# A minibinder for an Ecm29 N-terminal domain-containing protein

The target is the proteasome component Ecm29 N-terminal domain-containing protein from Pancrustacea.

Target sequence, possibly a single domain: MATATDELTLLERVFYRIGSAETDEQLQSAVSKFLPPVLLKLSSQQDGVRKKVMELLIHINKRIKSRPLIQLPVESLLLQYQDPAASSFVTNFTIIYIKLGYPRLPIARQAELASSLVNSLEGKPQPHQDRLANL

Starting binder sequence: SDFARRIIDVLNEDQLEEYEEYLRDVKDTYKDIIENGLSDESRSELIMDKADMVFYLVAVVMENSGDEELMQEIFDRLLGLN

A model of the two together, with the target as the first chain:
Amino acid sequence: MATATDELTLLERVFYRIGSAETDEQLQSAVSKFLPPVLLKLSSQQDGVRKKVMELLIHINKRIKSRPLIQLPVESLLLQYQDPAASSFVTNFTIIYIKLGYPRLPIARQAELASSLVNSLEGKPQPHQDRLANL
Amino acid sequence: SDFARRIIDVLNEDQLEEYEEYLRDVKDTYKDIIENGLSDESRSELIMDKADMVFYLVAVVMENSGDEELMQEIFDRLLGLN
């Protein structure tokens, strides 16, 4: 079971992995693996963990901006966004990365996800449908 | 306005200077769009500029006050992509 110190240590290791990525492939792999679980840490009850997450997300954003060809883990983020147990804080940050990643997807993947999103929205509250549909 | 005042009130002098740099990046991207038209590249840049600004402000509010309502308003008003 993770303590605050264990969580901070994990976040520091992710920070290092993101900062040390030298190629698009390395950065994409690290972002795909770590971005979804890092976003979930925004629900932490410990301000130190949430604050470290914010620092890490800002770091990740700079790396994503510098590498416009890397793919973001849009499918994993969509599953996380659709989780009804997610806090609104986690949901708000997750949709930002979906919006950043969706245009980077190959056109065929964009079409596939658009169809899937329409089919999955039928059971969602209206505010969530509006935010996601604007993709 | 009340929103702008609430944001300025939580920023110290160094943080306000940093925020103004983020705001300048957003404004520069809007100016580029107005002059050169909207493209896939400029749309993505605007989203990223706004995200950078929102993330910074939320991090500052989290550190300085923890005002959850203000953090939500920052998302709603400044990101405004929905």

Every structure and binding outcome described here is a computational prediction, not a measurement.

## Contacts from helices 3 and 4

Carrying p.Met48Gln, the binder forms a predicted interaction that roughly matches that of the baseline, the best design so far. Met48, in binder helix 3, rests against the target's Ile64, Lys65 and Leu100. Glutamine, polar but similar in length, keeps the latter two, which appears sufficient. The starting design remains the baseline.

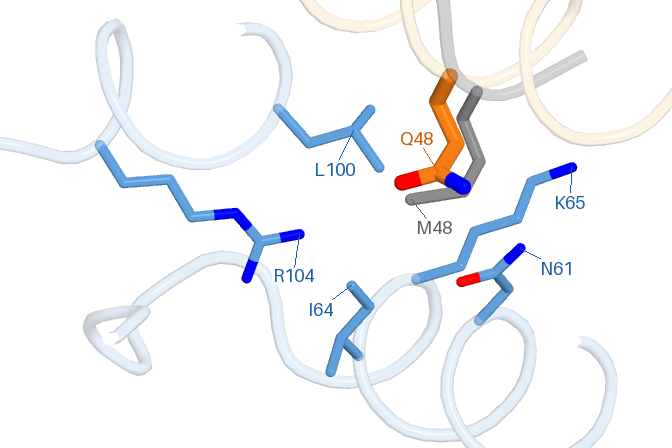
Binder p.Met48Gln near target Ile64, Lys65 and Leu100, with the old side chain gray, the new one orange and target residues blue. In every panel, a dashed line is a polar contact in that particular model; only those that persist from model to model count as bonds in the text.

For p.Gln72Tyr, the prediction is reduced binding. Gln72, in binder helix 4, trades its hydrogen bond to target Asn92 for ring contacts with Ser88 and Phe89. Binder Asp52 also swaps a salt bridge to target Lys65 for a hydrogen bond to Asn61, and binder Glu63 leaves target Lys51. The new packing seems a poor substitute for glutamine's amide.

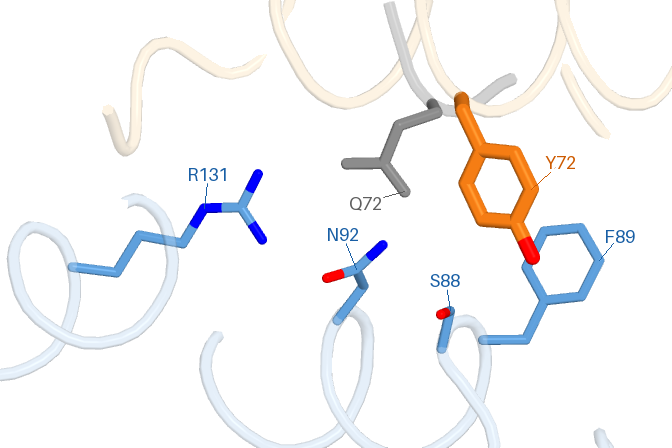
Binder p.Gln72Tyr with target Ser88, Phe89 and Asn92.

The modelled interaction between the target and the p.Phe55Met mutant is essentially unaffected. Like the ring it replaces in helix 3, methionine contacts target Leu57, Ile58, Asn61, Phe93, Ile96 and Tyr97. Binder Ile47 gains target Lys99, while binder Asp52 and Phe75 lose Lys65 and Ile96, respectively. This largely hydrophobic patch does not appear to require an aromatic partner.

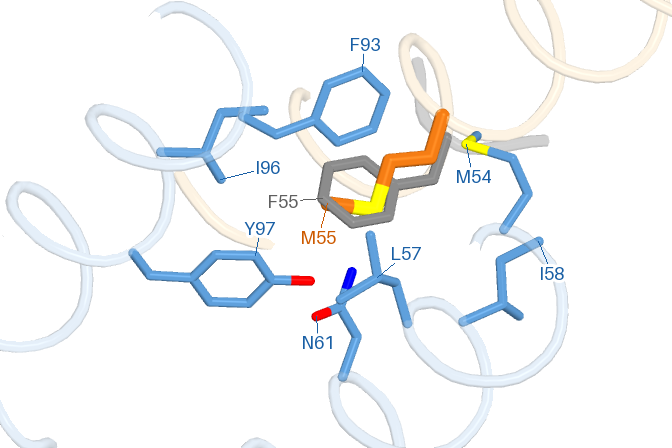
Binder p.Phe55Met with target Leu57, Ile58, Asn61, Phe93, Ile96 and Tyr97.

The predicted affinity of the mutant combining p.Met62Val and p.Gln72Phe comes out far behind the baseline. Binder Met62 normally lies against target Arg50, Met54 and Phe89, but this mutant cannot be placed reliably, so its contacts are unknown. Valine has less reach than methionine, and phenylalanine cannot replace the hydrogen bond to target Asn92. Either mutation, or both, could be responsible.

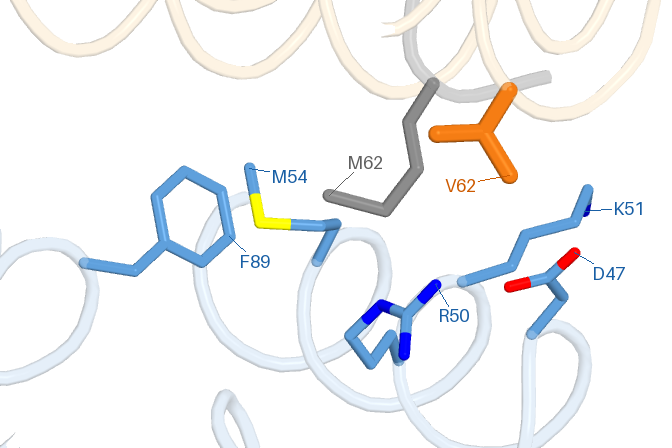
Binder p.Met62Val with target Arg50, Lys51, Met54 and Phe89.

## The rim around Lys65, Lys99 and Leu100

Mutant p.Asp49Lys shows no appreciable change in computed affinity. A salt bridge from helix 3 to target Lys65 gives way to two neighbouring positive charges, while binder Ile47 picks up target Lys99. Water and flexible side chains may soften the repulsion, and this salt bridge seems dispensable.

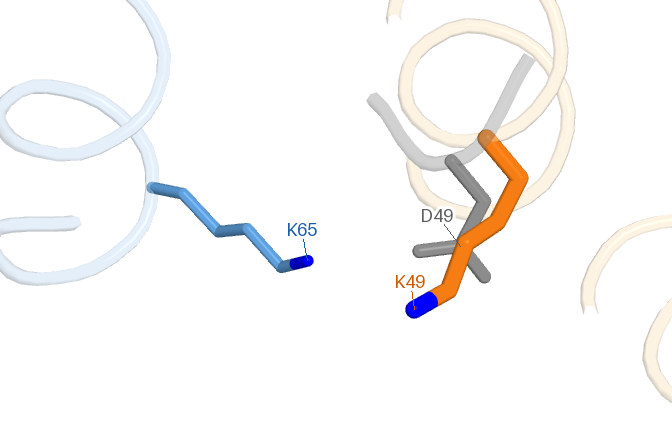
Binder p.Asp49Lys beside target Lys65.

The p.Leu81Gly mutant is expected to bind about as tightly as the baseline. Leu81, in the binder's terminal loop, lies against target Lys99 and makes a backbone hydrogen bond to it. Glycine keeps no lasting contact, and binder Glu63 also loses target Lys51. Contacts from a potentially mobile tail may contribute little.

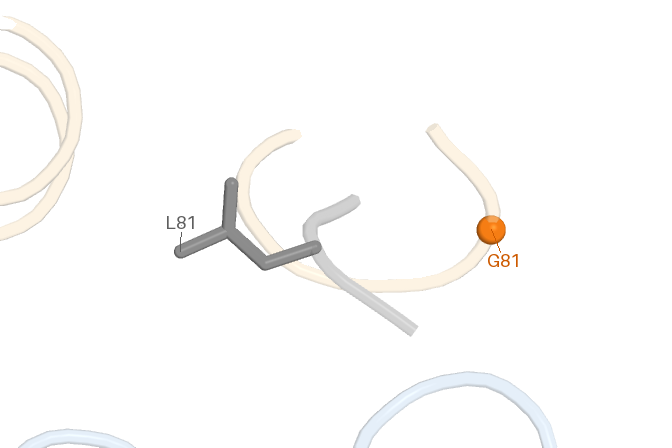
Binder p.Leu81Gly, with the old binder laid onto the new pose and no target residue close enough to draw.

Carrying p.Ile47Leu, the binder forms a stronger predicted interaction than the baseline does. In helix 3, isoleucine touches only target Leu100, whereas leucine also reaches Lys99. Leucine branches farther from the backbone, which suits a helix and may improve packing against lysine's hydrocarbon stem. The Lys99 contact alone is an incomplete explanation, since it also appears in two neutral mutants. This mutant becomes the baseline.

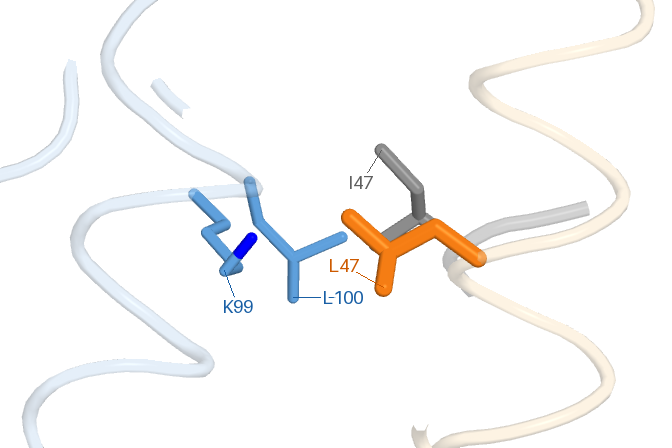
Binder p.Ile47Leu with target Lys99 and Leu100.

## The edges near Lys51, Lys65 and Ile96

Together, p.Glu63Lys and p.Asp76Asn are predicted to leave binding about the same. Binder position 63, in helix 3, only grazes target Lys51 before and after, as position 76, in helix 4, does target Arg131. Neither acid forms a salt bridge there, which may explain why losing both makes little difference.

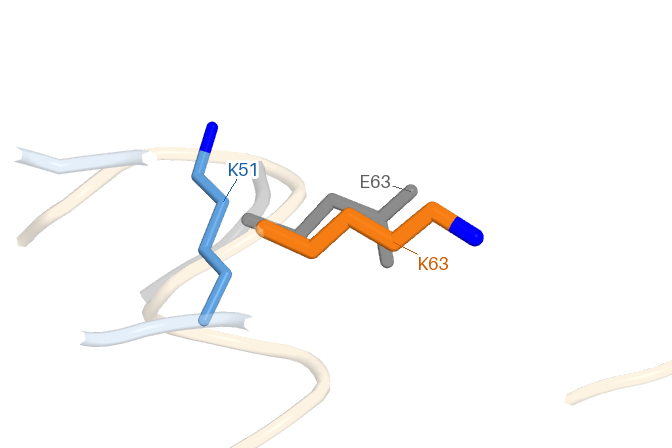
Binder p.Glu63Lys near target Lys51.

The modelled interaction between the target and the p.Met48Val mutant suffers. In the current baseline, binder Met48 contacts target Asn61, Lys65 and Leu100. Valine merely brushes the last two, and the salt bridge from binder Asp49 to Lys65 disappears. Since glutamine is tolerated here, reach probably matters more than hydrophobicity.

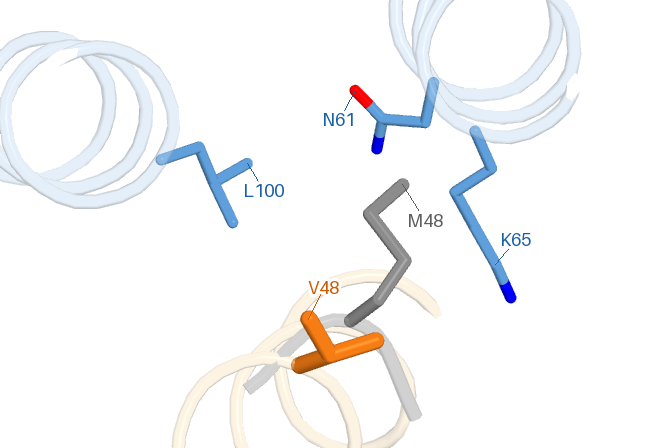
Binder p.Met48Val with target Asn61, Lys65 and Leu100.

The computed affinity of the p.Glu63Ile mutant comes out behind the baseline. Isoleucine sits more closely against target Lys51 than glutamate does, so the contacts do not explain the loss. A hydrophobic, β-branched residue may suit this edge of helix 3 less well than flexible, charged glutamate or lysine.

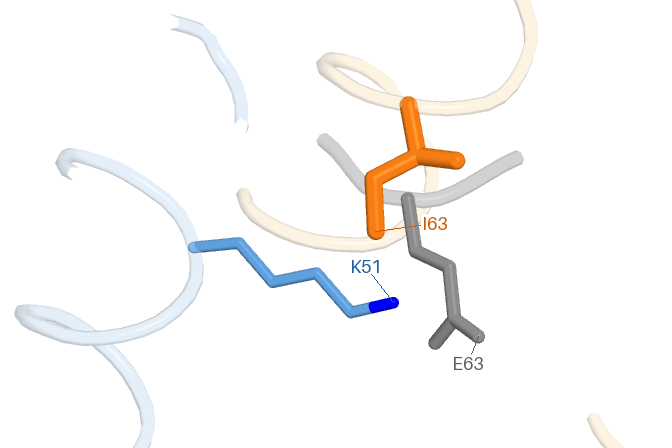
Binder p.Glu63Ile beside target Lys51.

Mutant p.Met48Asp shows a loss in predicted affinity. Aspartate gives up methionine's contacts with target Asn61 and Lys65 and scarcely reaches Leu100. Despite its negative charge, it forms no salt bridge with Lys65. Like valine, it is probably too short.

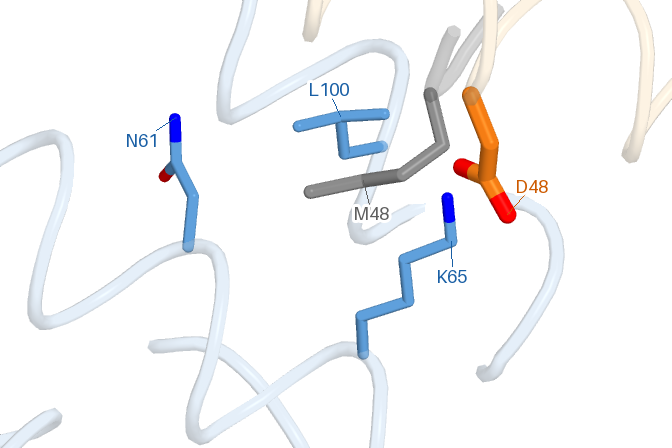
Binder p.Met48Asp with target Asn61, Lys65 and Leu100.

The p.Leu79Met mutant is expected to bind about as tightly as the baseline. Both side chains extend from binder helix 4 to target Ile96, suggesting that either medium-sized hydrophobic residue can cover it.

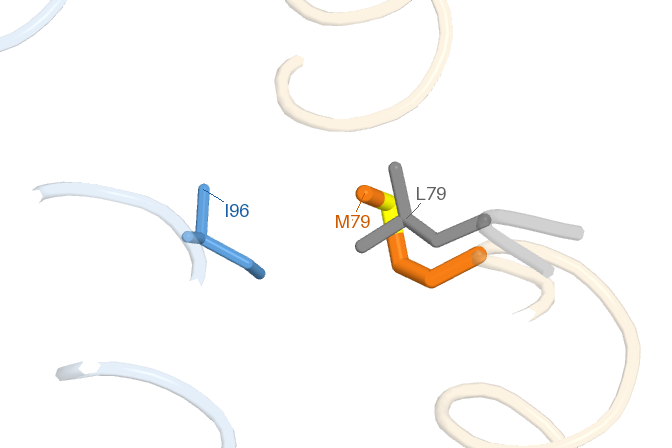
Binder p.Leu79Met against target Ile96.

## The central face around Asn61 and Asn92

Carrying p.Met48Gln and p.Phe55Thr, the binder forms a far stronger predicted interaction than the baseline does. Of methionine's target partners, Gln48 keeps only Leu100. Thr55 retains target Leu57 and Phe93, adds Ile58, and gives up Met54, Ile96 and Tyr97, while its contact with Asn61 becomes a hydrogen bond. Binder Ala51 now meets target Leu100, and binder Glu68 loses its salt bridge to target Arg50.

Threonine offers a methyl group for hydrophobic neighbours and a hydroxyl for an amide, and its small size may let helix 3 settle closer. The neutral result for p.Met48Gln in the starting design points toward Thr55, but threonine is never tested alone, so the gain belongs to the pair. Both join Leu47 in the new baseline.

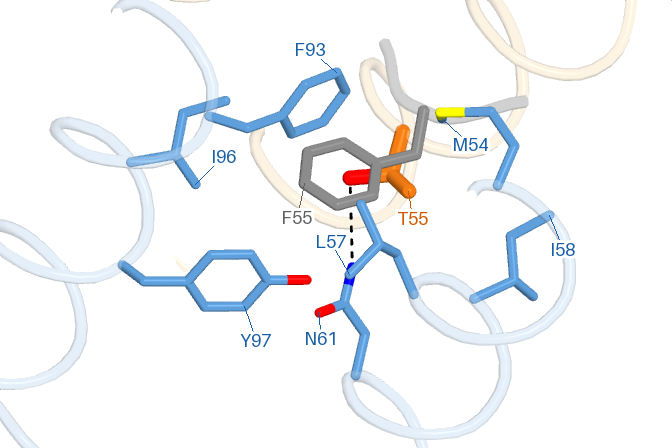
Binder p.Phe55Thr with target Leu57, Ile58, Asn61 and Phe93 among the surrounding residues.

For p.Gln72Ile, the prediction is sharply reduced binding. Isoleucine lacks the amide that bonds to target Asn92, and no dependable bound arrangement emerges. Every mutant that replaces binder Gln72 fares worse, which suggests that this hydrogen bond helps position helix 4.

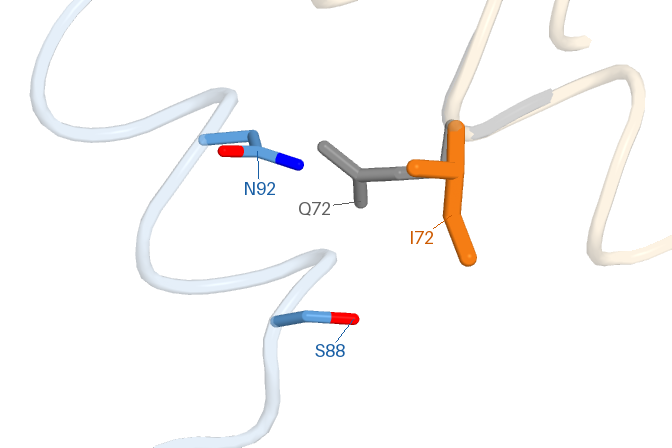
Binder p.Gln72Ile, laid onto the earlier design's pose, near target Ser88 and Asn92.

## The Lys51 and Met54 flank and the binder's other surfaces

The modelled interaction between the target and the p.Glu63Lys mutant is essentially unaffected. With the mutation now on its own, either side chain still makes only glancing contact with target Lys51. The sign of the charge seems unimportant here.

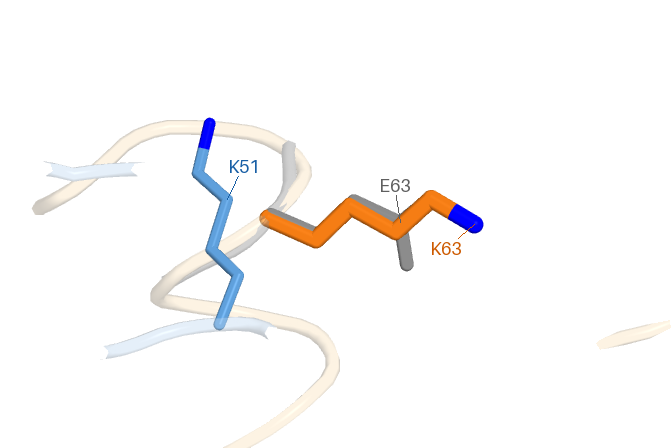
Binder p.Glu63Lys beside target Lys51.

The predicted affinity of the p.Leu16Arg mutant comes out about even with the baseline. Neither leucine nor arginine at this position in binder helix 2 engages the target consistently, so the added charge presumably has little to act on.

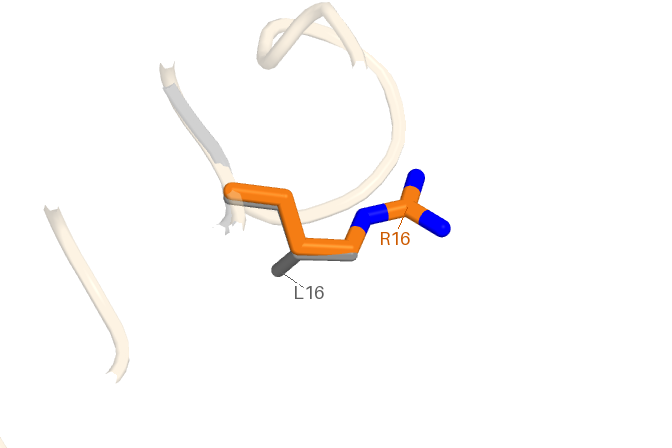
Binder p.Leu16Arg, with no target residue close enough to draw.

Mutant p.Glu45Ala shows no real change in computed affinity. Although position 45 belongs to helix 3, neither side chain holds a contact with the target. Alanine removes no interface interaction and should preserve the helix.

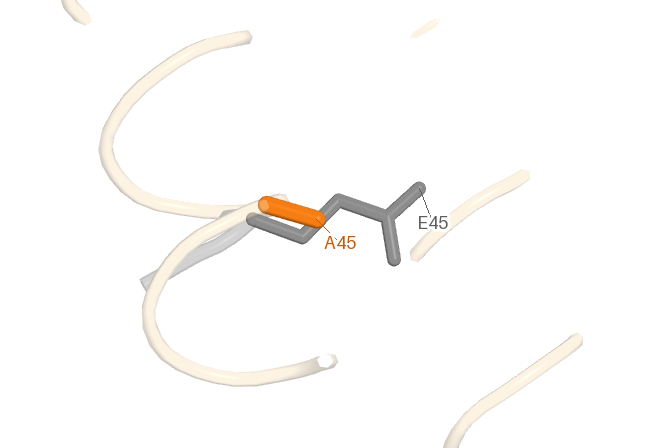
Binder p.Glu45Ala, with no target residue near enough to show.

The p.Ala59Val mutant is expected to bind less tightly than the baseline. Valine keeps alanine's contact with target Met54 and adds Ile58. However, binder Met62 loses target Lys51, and binder Glu63 comes near the like-charged target Glu55. The extra bulk may nudge helix 3 out of a close fit.

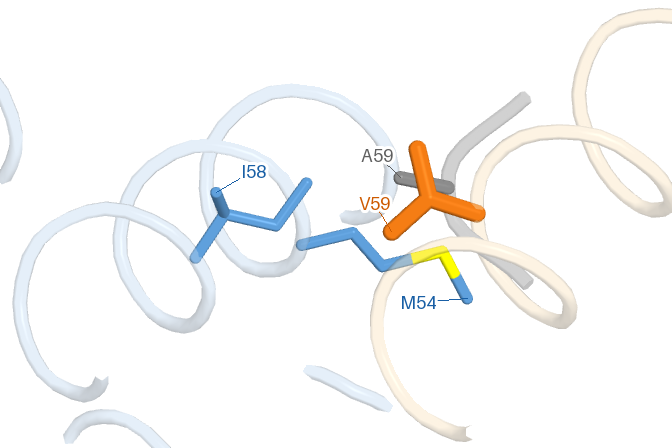
Binder p.Ala59Val with target Met54 and Ile58.

Carrying p.Tyr30Glu, the binder forms a predicted interaction that roughly matches that of the baseline. Neither residue at this site in helix 2 makes a persistent target contact, which probably explains why exchanging a ring for an acid matters so little.

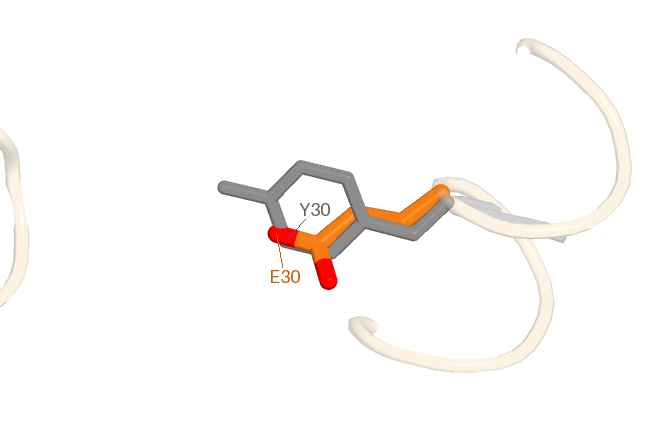
Binder p.Tyr30Glu, with no target residue within drawing range.

## What the target asks of a binder

The best design carries p.Ile47Leu, p.Met48Gln and p.Phe55Thr. It is predicted to bind far better than the starting design, with a confidently modelled interface.

Final binder sequence: SDFARRIIDVLNEDQLEEYEEYLRDVKDTYKDIIENGLSDESRSELLQDKADMVTYLVAVVMENSGDEELMQEIFDRLLGLN

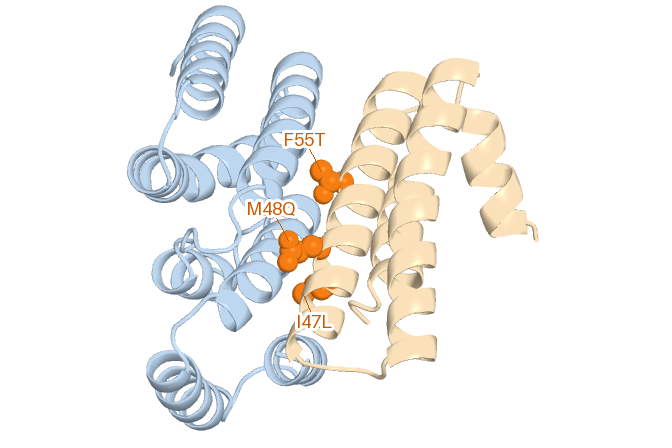
The whole final complex, with the target pale blue, the binder pale orange and side chains that differ from the start as orange spheres.

The predictions favor an interface carried by binder helices 3 and 4, with hydrophobic packing and well-placed hydrogen bonds to the target's asparagines. On helix 3, they favor Leu47 against target Lys99 and Leu100, and a long, uncharged residue at 48 to reach Leu100. Paired with Gln48, Thr55 suits the mixed surface of target Leu57, Ile58, Phe93 and Asn61. Position 59 does better with small alanine against target Met54. On helix 4, the clearest preference is for Gln72, bonded to target Asn92, while leucine or methionine at 79 covers Ile96.

Binder Val58, Met62, Met71 and Phe75 cover the hydrophobic surface of target Met54, Phe89, Phe93 and Ile96, though none is varied alone. Binder Asp25, Asp49 and Asp52 form salt bridges with target Lys65, but reversing the charge at 49 in the starting design has little predicted effect. Positions 16, 30, 45 and 81 tolerate the substitutions tried, and 63 accepts either charge.

The predictions argue against short side chains at binder position 48, extra bulk at 59, isoleucine at 63, and aromatic or hydrophobic replacements for Gln72. Added contact at 59, 63 and 72 accompanies weaker predicted binding, so a side chain's fit appears to matter more than how much of the target it touches.